# Lecture Notes: Mutations in a Minibinder Against a Hyphomonadaceae Thioesterase

The target is a thioesterase from Hyphomonadaceae.

Target sequence: MASKVTVSELNSFFSEAFPGEGTRPEIVDLEEGMARVRLGYSDRFLRPGGVISGPTQMSLADTATYAAIFTLEGITPYAVTSNLNMNFLNACKAGTVYATAKILKAGKRLIVAEVDIREESMTEPASHAIVTYALPSKPKT

Starting binder sequence: GEIRRRRMRFIIDDDDDDDDVDVTVEFDGDRVPLTVPNVNDLPFVFSAAEFFIPPDQFRTVNVNVHREDGKLVIDVEVRVYDDQ

Predicted structure:
Amino acid sequence: MASKVTVSELNSFFSEAFPGEGTRPEIVDLEEGMARVRLGYSDRFLRPGGVISGPTQMSLADTATYAAIFTLEGITPYAVTSNLNMNFLNACKAGTVYATAKILKAGKRLIVAEVDIREESMTEPASHAIVTYALPSKPKT
Amino acid sequence: GEIRRRRMRFIIDDDDDDDDVDVTVEFDGDRVPLTVPNVNDLPFVFSAAEFFIPPDQFRTVNVNVHREDGKLVIDVEVRVYDDQ
């Protein structure tokens, strides 16, 4: 199980590509075709009702998929989201949130992943996503 | 079963000469112009309608990203289901 990138490399890339202070997603584990991302708690991620907002979960699903793609393709800034299908199943408790993306199919032009999103104490997912990325037709990313 | 469906379309003109991005939003055919500072944040702007959906209610959100006439188009469909 060989990822083309390491956790340290991806976290460095994200830090440089998405500059700013405050809580940001952090890569915590990688395998070939899999990435696990952690988002530490911040009040800014809450919606009315004191749970983690849907938009926060959607962003995390997209980020985790992007990271999982890098395990197969290397760091490629040209892969873009084509479709995101979210199922919001249970309220996401306020706390540290994990997104685990697993690549289901890596074709030449499309990559499809599924993502499990849950707060660290939850025994069932808060949400589940199917995410589709398009790869450019150009030779190198 | 499905009790509510909402569609939003974000039409983003990202070929202009500065960093600001002009966005037109359609809610069921009505247009609402917006300006957003970063195009990568656009999928989360559409979630305003989600604020009024109970957080534990089962719902699906589909986001499709494509181009029409050189502009970036993001289509969002929210489907809400009643309990059991």
């Amino acid at each position: 199980m060989a990822s083309k990138v390491t956790v340290s490399e991806l976290n460095s890339f994200f830090s440089e590509a998405f500059p700013g202070e405050g809580t940001r997603p952090e890569i915590v584990d990688l395998e070939e075709g899999m990435a696990r991302v952690r988002l530490g708690y911040s009040d800014r991620f809450l919606r009315p009702g004191g749970v983690i907002s849907g938009p926060t979960q959607m962003s995390l699903a997209d980020t985790a998929t992007y990271a999982a793609i890098f395990t197969l393709e290397g760091i490629t800034p040209y892969a873009v989201t084509s479709n995101l299908n979210m199922n919001f199943l249970n309220a996401c408790k306020a706390g540290t949130v994990y997104a685990t993306a697993k690549i289901l199919k890596a074709g030449k032009r499309l990559i499809v992943a599924e993502v499990d999103i849950r707060e660290e104490s939850m025994t069932e997912p808060a949400s589940h996503a199917i995410v589709t990325y398009a790869l450019p037709s150009k030779p190198k990313t | 079963g499905e009790i509510r469906r909402r569609r939003m379309r974000f039409i983003i003109d990202d070929d202009d000469d500065d960093d600001d991005v002009d966005v037109t939003v359609e809610f069921d055919g009505d247009r609402v112009p917006l300006t957003v500072p970063n195009v990568n944040d656009l999928p989360f702007v559409f979630s305003a309608a989600e604020f009024f959906i109970p957080p534990d209610q089962f719902r699906t959100v589909n986001v499709n990203v494509h181009r029409e006439d050189g502009k970036l188009v993001i289509d969002v469909e929210v489907r809400v289901y009643d309990d059991q």

Every structure and effect discussed here is computed by a structural model, not measured; the effects are likely but unverified.

## Asn64Gly and Val65Asn

How does the double mutation Asn64Gly and Val65Asn change affinity for the target, taking the starting design as the template?

Prediction: It probably lowers it.

Both residues sit on the binder's strand 4. Val65 packs against target Ser82 and pairs with it backbone to backbone. Asn65 keeps that pairing, and its side chain hydrogen-bonds to the backbone of target Thr81, but the packing goes. Position 64 lightly touches target Ser82 and Asn83 either way. Losing a nonpolar side chain at 65 may contribute, though the pair cannot be separated. The template stays as it was.

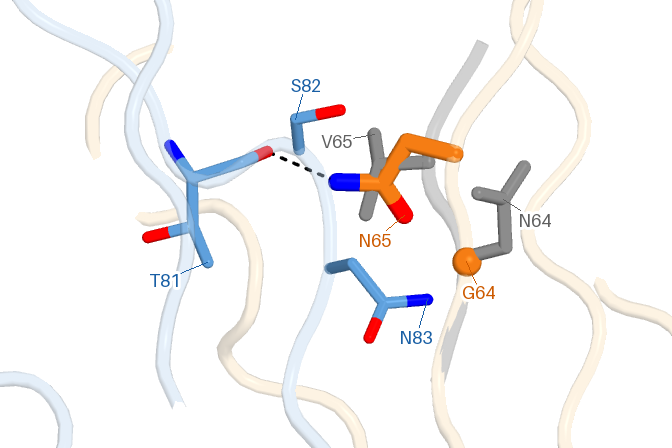
Close-up of Val65Asn and Asn64Gly, with the old side chains in gray, the new ones in orange and target residues Thr81, Ser82 and Asn83 in blue. Only one of the repeated predictions is pictured each time, with dashes for its possible hydrogen bonds; the discussion ignores those that don't recur across predictions.

## Phe58Tyr and Thr60Ser

State whether Phe58Tyr together with Thr60Ser is favourable or unfavourable for binding.

Prediction: Favourable.

Position 58 is in a loop, and position 60 is on strand 4. Phe58 packs on target Leu89, whereas Tyr58 packs on target Phe88. Thr60 has only light contact with target Met86 and Asn87; Ser60 packs on Asn87. The binder also shifts: its Leu42 now meets target Thr81 and its Phe46 meets target Ser59, while Ile53 loses a backbone hydrogen bond to target Arg47 and Pro55 loses target Val51. Binder Arg59 no longer sits close to the like-charged Arg47, a relief that may help. Neither mutation can claim the gain alone. Both are carried forward in the new template.

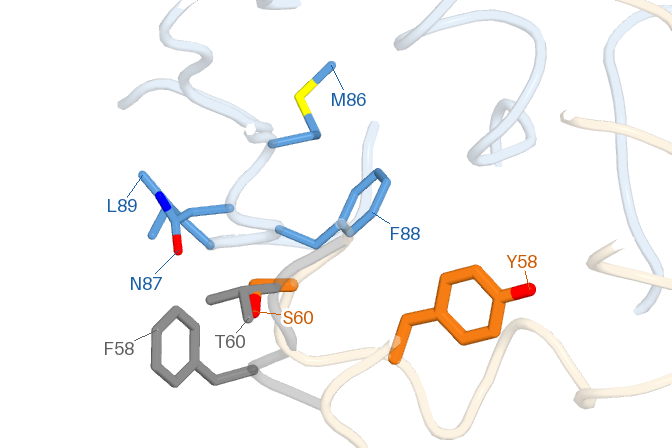
Close-up of Thr60Ser and Phe58Tyr, with target residues Met86, Asn87, Phe88 and Leu89.

## Ala49Leu

Does Ala49Leu leave binding intact?

Prediction: Yes, and it improves it.

Position 49 lies on helix 1. Alanine has no steady contact with the target there; leucine reaches target Met58, if only lightly. Elsewhere, binder Asp56 gains packing on target Arg47. A larger nonpolar side chain plausibly suits the neighbourhood of a methionine. Leu49 joins the template.

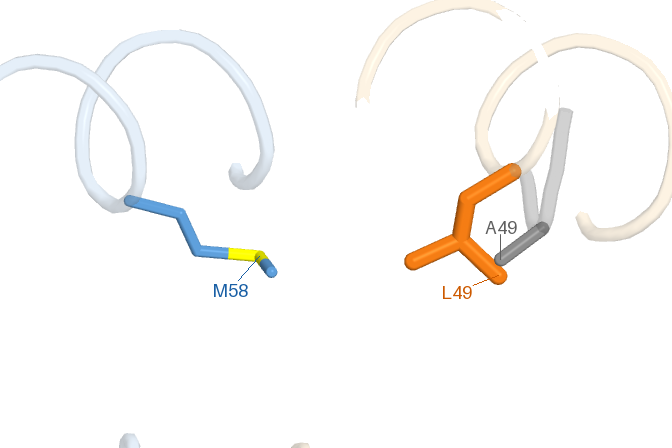
Close-up of Ala49Leu, with target residue Met58.

## Thr24Ile and Val61Ala

Would Thr24Ile combined with Val61Ala disrupt binding to the target?

Prediction: No, it enhances binding.

Position 24, on strand 2, has no steady target contact before or after. On strand 4, Ala61 keeps what Val61 has: packing on target Met58 and backbone pairing with target Met86. The gains lie nearby. Binder Leu49 now packs on Met58, Glu50 hydrogen-bonds to target Ser53, and binder Pro55 packs on that same serine; Ser60 gives up its packing on target Asn87. The smaller alanine may leave more room for Leu49 at Met58, but the two mutations are not tested apart. Both enter the template.

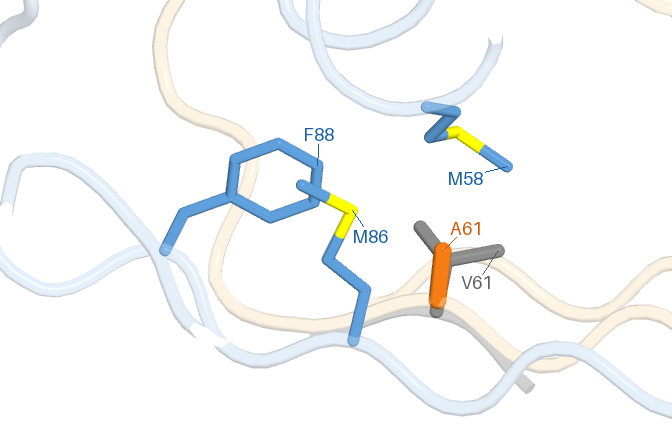
Close-up of Val61Ala, with target residues Met58, Met86 and Phe88.

## Leu42Pro and Val65Ile

I need a binder at least as good as the template. Does the Leu42Pro and Val65Ile variant clear that bar?

Prediction: No, it falls short.

In its loop, Leu42 packs on target Thr81; Pro42 loses this and only grazes target Asp62. On strand 4, Ile65 keeps all of Val65's contacts: packing on Thr81 and Ser82, and backbone pairing with Ser82. Binder Phe46 even gains packing on Asp62. The lost leucine contact is a possible reason, but isoleucine cannot be cleared while the two travel together. The template is unchanged.

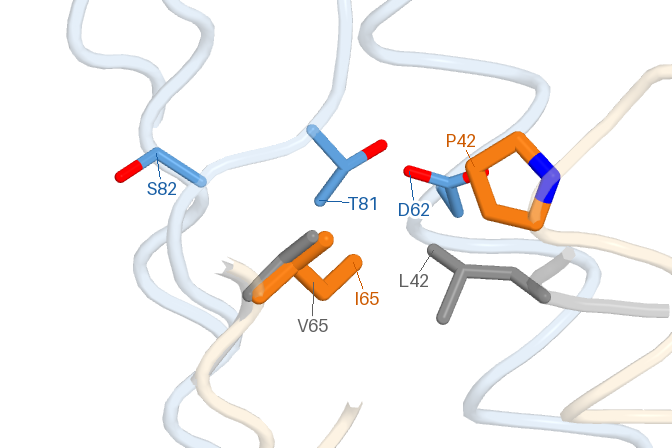
Close-up of Val65Ile and Leu42Pro, with target residues Asp62, Thr81 and Ser82.

## Ser60Val

How does Ser60Val change affinity for the target?

Prediction: It probably lowers it, and by a large margin.

Ser60, on strand 4, lightly touches target Met86, Asn87 and Phe88. Val60 packs on Phe88, which sounds like an improvement, yet the whole binder settles into a different pose. One local contact evidently does not make up for that. Valine is bulkier and less polar than serine, which may be what this spot resists, though the contacts do not prove it. Ser60 stays in the template.

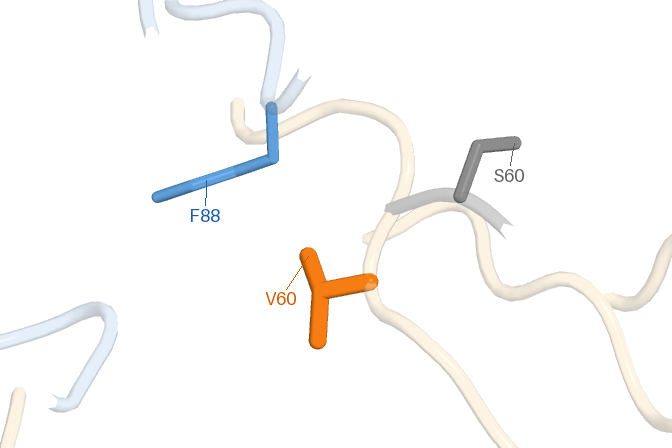
Close-up of Ser60Val, the old binder laid onto the new pose, with target residue Phe88.

## Pro55Ser and Arg59Asp

State whether Pro55Ser with Arg59Asp is favourable or unfavourable for binding.

Prediction: Unfavourable, strongly so.

In the template, the binder's loop residue Pro55 packs on target Arg47, Ser53 and Pro55, while Arg59 on strand 4 pairs through its backbone with target Phe88. For the variant, the model cannot place the binder on the target with any assurance, so there are no new contacts to interpret. The cause stays open, as does the share of each mutation. The template keeps Pro55 and Arg59.

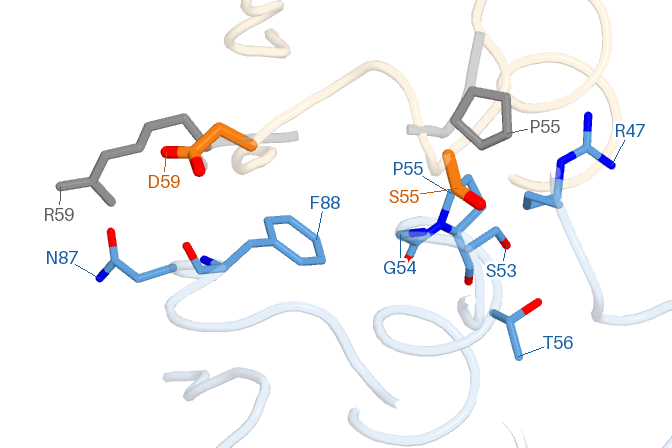
Close-up of Pro55Ser and Arg59Asp, the variant laid onto the earlier design's pose, with target residues Arg47, Ser53, Gly54, Pro55, Thr56, Asn87 and Phe88.

## Val39Gly and Arg59Glu

Does Val39Gly plus Arg59Glu leave binding intact?

Prediction: No, it impairs binding severely.

Position 39, in a loop, has no steady target contact with either residue. At 59, the backbone pairing with target Phe88 disappears, and Glu59 merely grazes target Leu89. The binder shifts too: Leu42 trades target Thr81 for Met58, Phe46 trades Ser59 for Gly54 and Pro55, and Leu49 loses Met58. The broken strand pairing fits the poor result, although Val39Gly could share the blame. The template does not change.

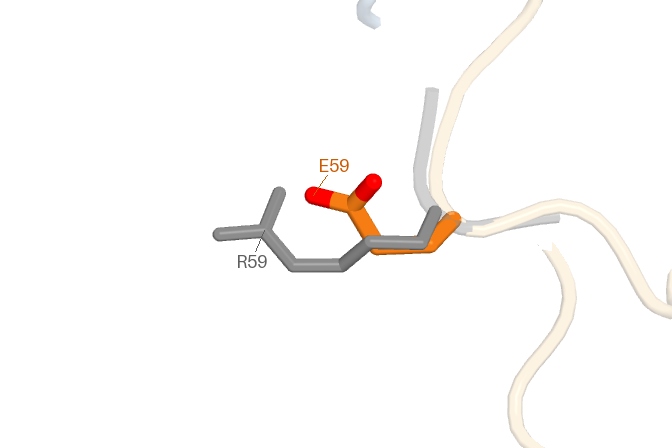
Close-up of Arg59Glu, the old binder laid onto the new pose, where no target residue is close enough to be drawn.

## Ala48Leu and Glu50Asp

Would Ala48Leu and Glu50Asp together disrupt binding to the target?

Prediction: No, binding looks undisturbed.

Both positions are on helix 1. Residue 48 makes no steady target contact as alanine or leucine. Glu50 hydrogen-bonds to target Ser53 and packs on target Pro55; the shorter Asp50 only skims Pro55. Meanwhile, binder Pro55 swaps target Ser53 for Pro48, and binder Asn64 gains a hydrogen bond to target Asn83. These gains may offset the losses. With no improvement, the template stands.

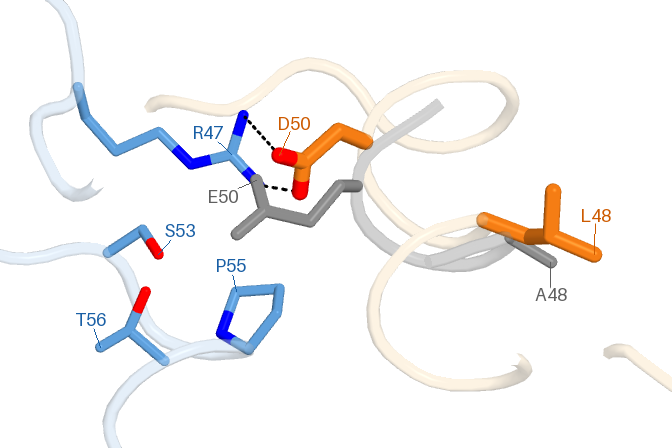
Close-up of Glu50Asp and Ala48Leu, with target residues Arg47, Ser53, Pro55 and Thr56.

## Glu50Asp and Arg59Val

I need a binder at least as good as the template. Does the Glu50Asp and Arg59Val variant clear that bar?

Prediction: Yes, it matches it.

Here Asp50 gives up the bond to target Ser53 but forms a salt bridge with target Arg47, and it still packs on target Pro55. Val59 retains the backbone pairing with target Phe88. Binder Pro55 again exchanges Ser53 for Pro48. An acid of either length can find a polar or positive partner here, which may be why little changes. Neither mutation is carried forward.

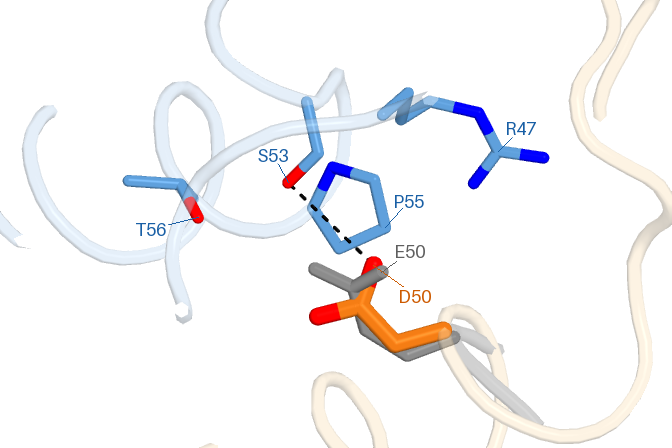
Close-up of Glu50Asp, with target residues Arg47, Ser53, Pro55 and Thr56.

## Asn40Ser and Pro43Gln

How does Asn40Ser with Pro43Gln change affinity for the target?

Prediction: It probably raises it.

Loop position 40 has no steady target contact before or after. At 43, on helix 1, proline has none either, but glutamine hydrogen-bonds to target Ser59. Binder Phe46 adds packing on target Asp62, while Val65 loses target Thr81. A polar side chain facing a serine is a sensible source of the gain, though Asn40Ser is not excluded. Both mutations enter the template.

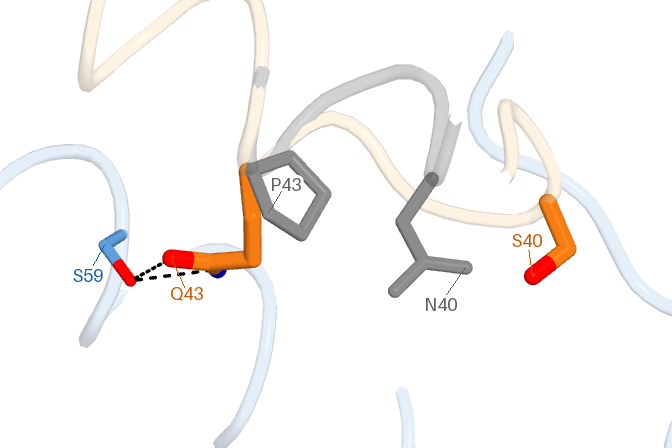
Close-up of Pro43Gln and Asn40Ser, with target residue Ser59.

## Arg59Lys

State whether Arg59Lys is favourable or unfavourable for binding.

Prediction: Unfavourable, by a large margin.

This swap keeps the positive charge, so loss of charge cannot be the explanation. What does vanish is the backbone pairing with target Phe88; Lys59 just brushes target Leu89. The lost pairing fits the result, but why lysine should cause it is not clear from the contacts. Arg59 remains in the template.

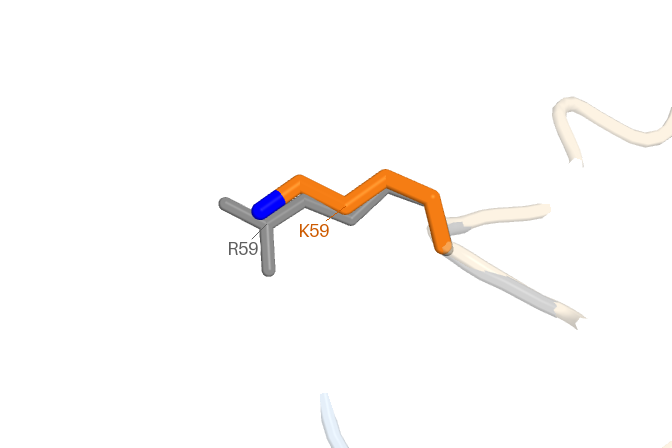
Close-up of Arg59Lys, the old binder laid onto the new pose, where no target residue is close enough to be drawn.

## Gly1Ser and Gln57Glu

Does Gly1Ser along with Gln57Glu leave binding intact?

Prediction: Yes, essentially untouched.

Position 1, at the start of the chain, has no steady target contact either way. In the loop at 57, glutamine has none, whereas Glu57 packs on target Arg47 and forms a salt bridge with it. Opposite charges attract, but both must shed water to meet, which may cancel the benefit. The template stays put.

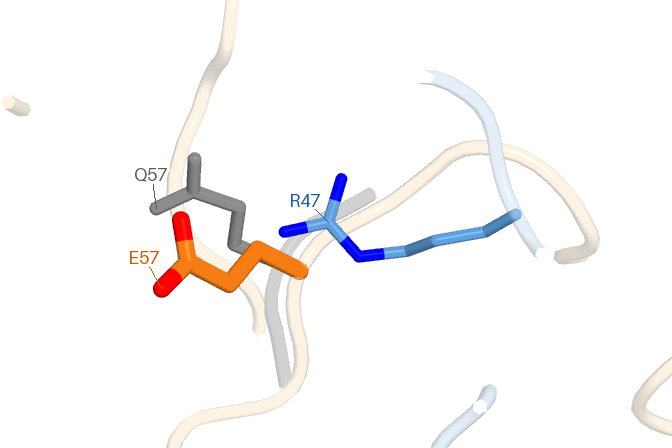
Close-up of Gln57Glu, with target residue Arg47.

## Ala48Leu and Gln57Glu

Would Ala48Leu paired with Gln57Glu disrupt binding to the target?

Prediction: Yes, binding is disrupted.

Leu48 again has no steady target contact, and this time Glu57 only grazes target Arg47, without a salt bridge. Phe46 loses target Asp62, yet Gln43, Val63 and Val65 gain packing on target Ser59, Leu84 and Thr81 respectively. The contacts do not settle why the variant is worse. Neither mutation is kept.

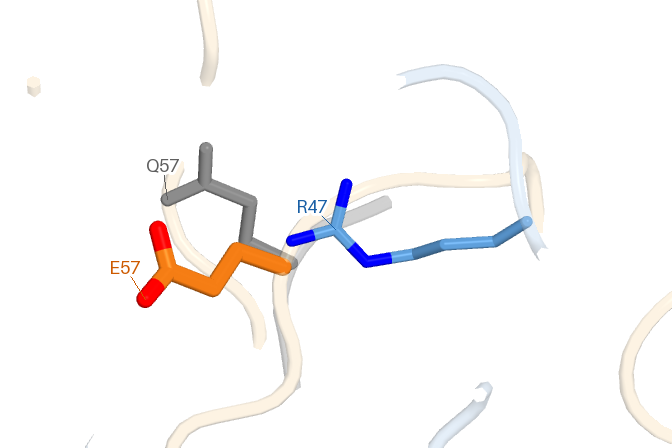
Close-up of Gln57Glu, with target residue Arg47.

## Leu42Lys and Val65Leu

I need a binder at least as good as the template. Does the Leu42Lys and Val65Leu variant clear that bar?

Prediction: No, it falls short.

Lys42 looks busy: a salt bridge and packing with target Asp62, plus hydrogen bonds to target Thr81 and Tyr133. It replaces leucine's packing on Thr81. Leu65 keeps the backbone pairing with target Ser82 but packs on Thr81 instead of Ser82. Val63 gains target Leu84, and Phe46 loses Asp62. New polar contacts evidently do not guarantee a gain, and the pair hides which change costs more. The template keeps Leu42 and Val65.

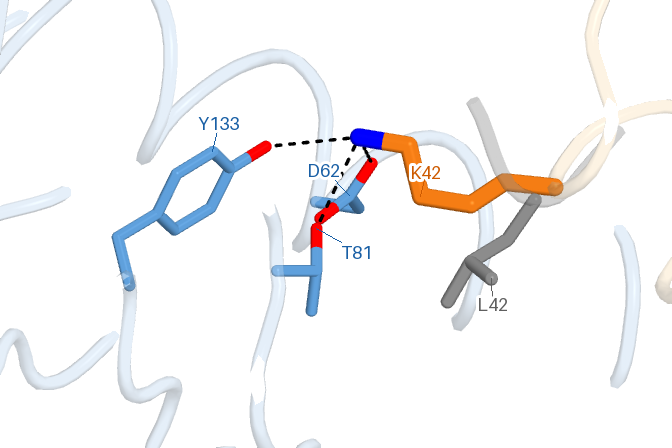
Close-up of Leu42Lys, with target residues Asp62, Thr81 and Tyr133.

## Arg59Val

How does Arg59Val change affinity for the target?

Prediction: It probably leaves it unchanged.

Val59 preserves the backbone pairing with target Phe88, the only steady contact Arg59 has. Since a neutral, nonpolar residue does as well as arginine, the positive charge seems dispensable, and the pairing looks like what counts. With no gain, Arg59 stays.

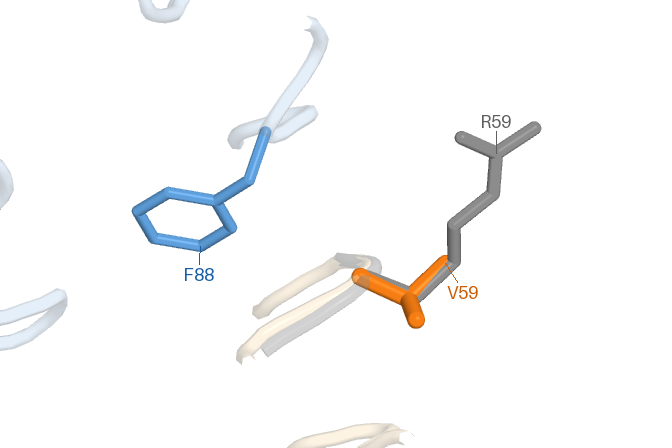
Close-up of Arg59Val, with target residue Phe88.

## The Best Design

The best design is the template carrying Thr24Ile, Asn40Ser, Pro43Gln, Ala49Leu, Phe58Tyr, Thr60Ser and Val61Ala. It is predicted to bind far better than the starting design.

Best binder sequence: GEIRRRRMRFIIDDDDDDDDVDVIVEFDGDRVPLTVPNVSDLQFVFSALEFFIPPDQYRSANVNVHREDGKLVIDVEVRVYDDQ

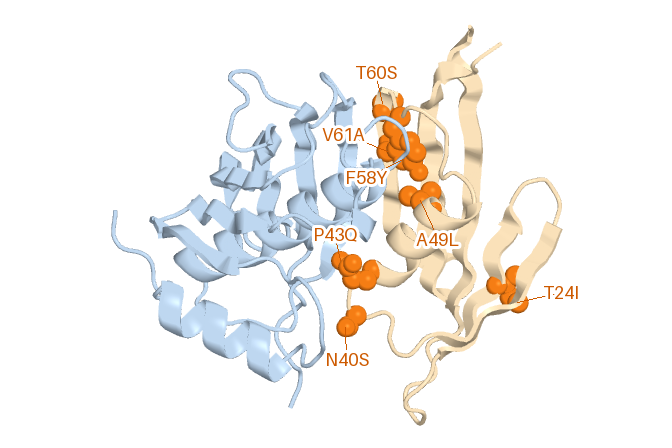
The whole final complex, with the target in pale blue, the binder in pale orange and the side chains that differ from the start as orange spheres.

## What This Target Wants from a Binder

The predictions favor a binder that joins a nonpolar helix face to a well-paired strand. On helix 1, Phe46 and Leu49 pack around target Met58, with leucine favored over alanine at 49. Gln43 offers a polar partner for target Ser59, and an acid at 50, glutamate or aspartate, is tolerated near target Ser53 and Arg47. In the loops, Tyr58 covers target Gly54, Pro55, Met58 and Phe88, while Leu42 packs on Thr81; both replacements tried at 42 come in weaker pairs.

On strand 4, backbone pairing matters most. At 59, arginine and valine keep it and hold their ground; lysine loses it and fares far worse, as do the pairs containing glutamate or aspartate. Position 60 favors small, polar serine over valine, and alanine suits 61. Valine is the safest choice at 65, since asparagine, isoleucine and leucine all appear in weaker variants, though never alone. Finally, avoid chasing charge for its own sake: new salt bridges to target Arg47 or Asp62 bring no predicted gain here.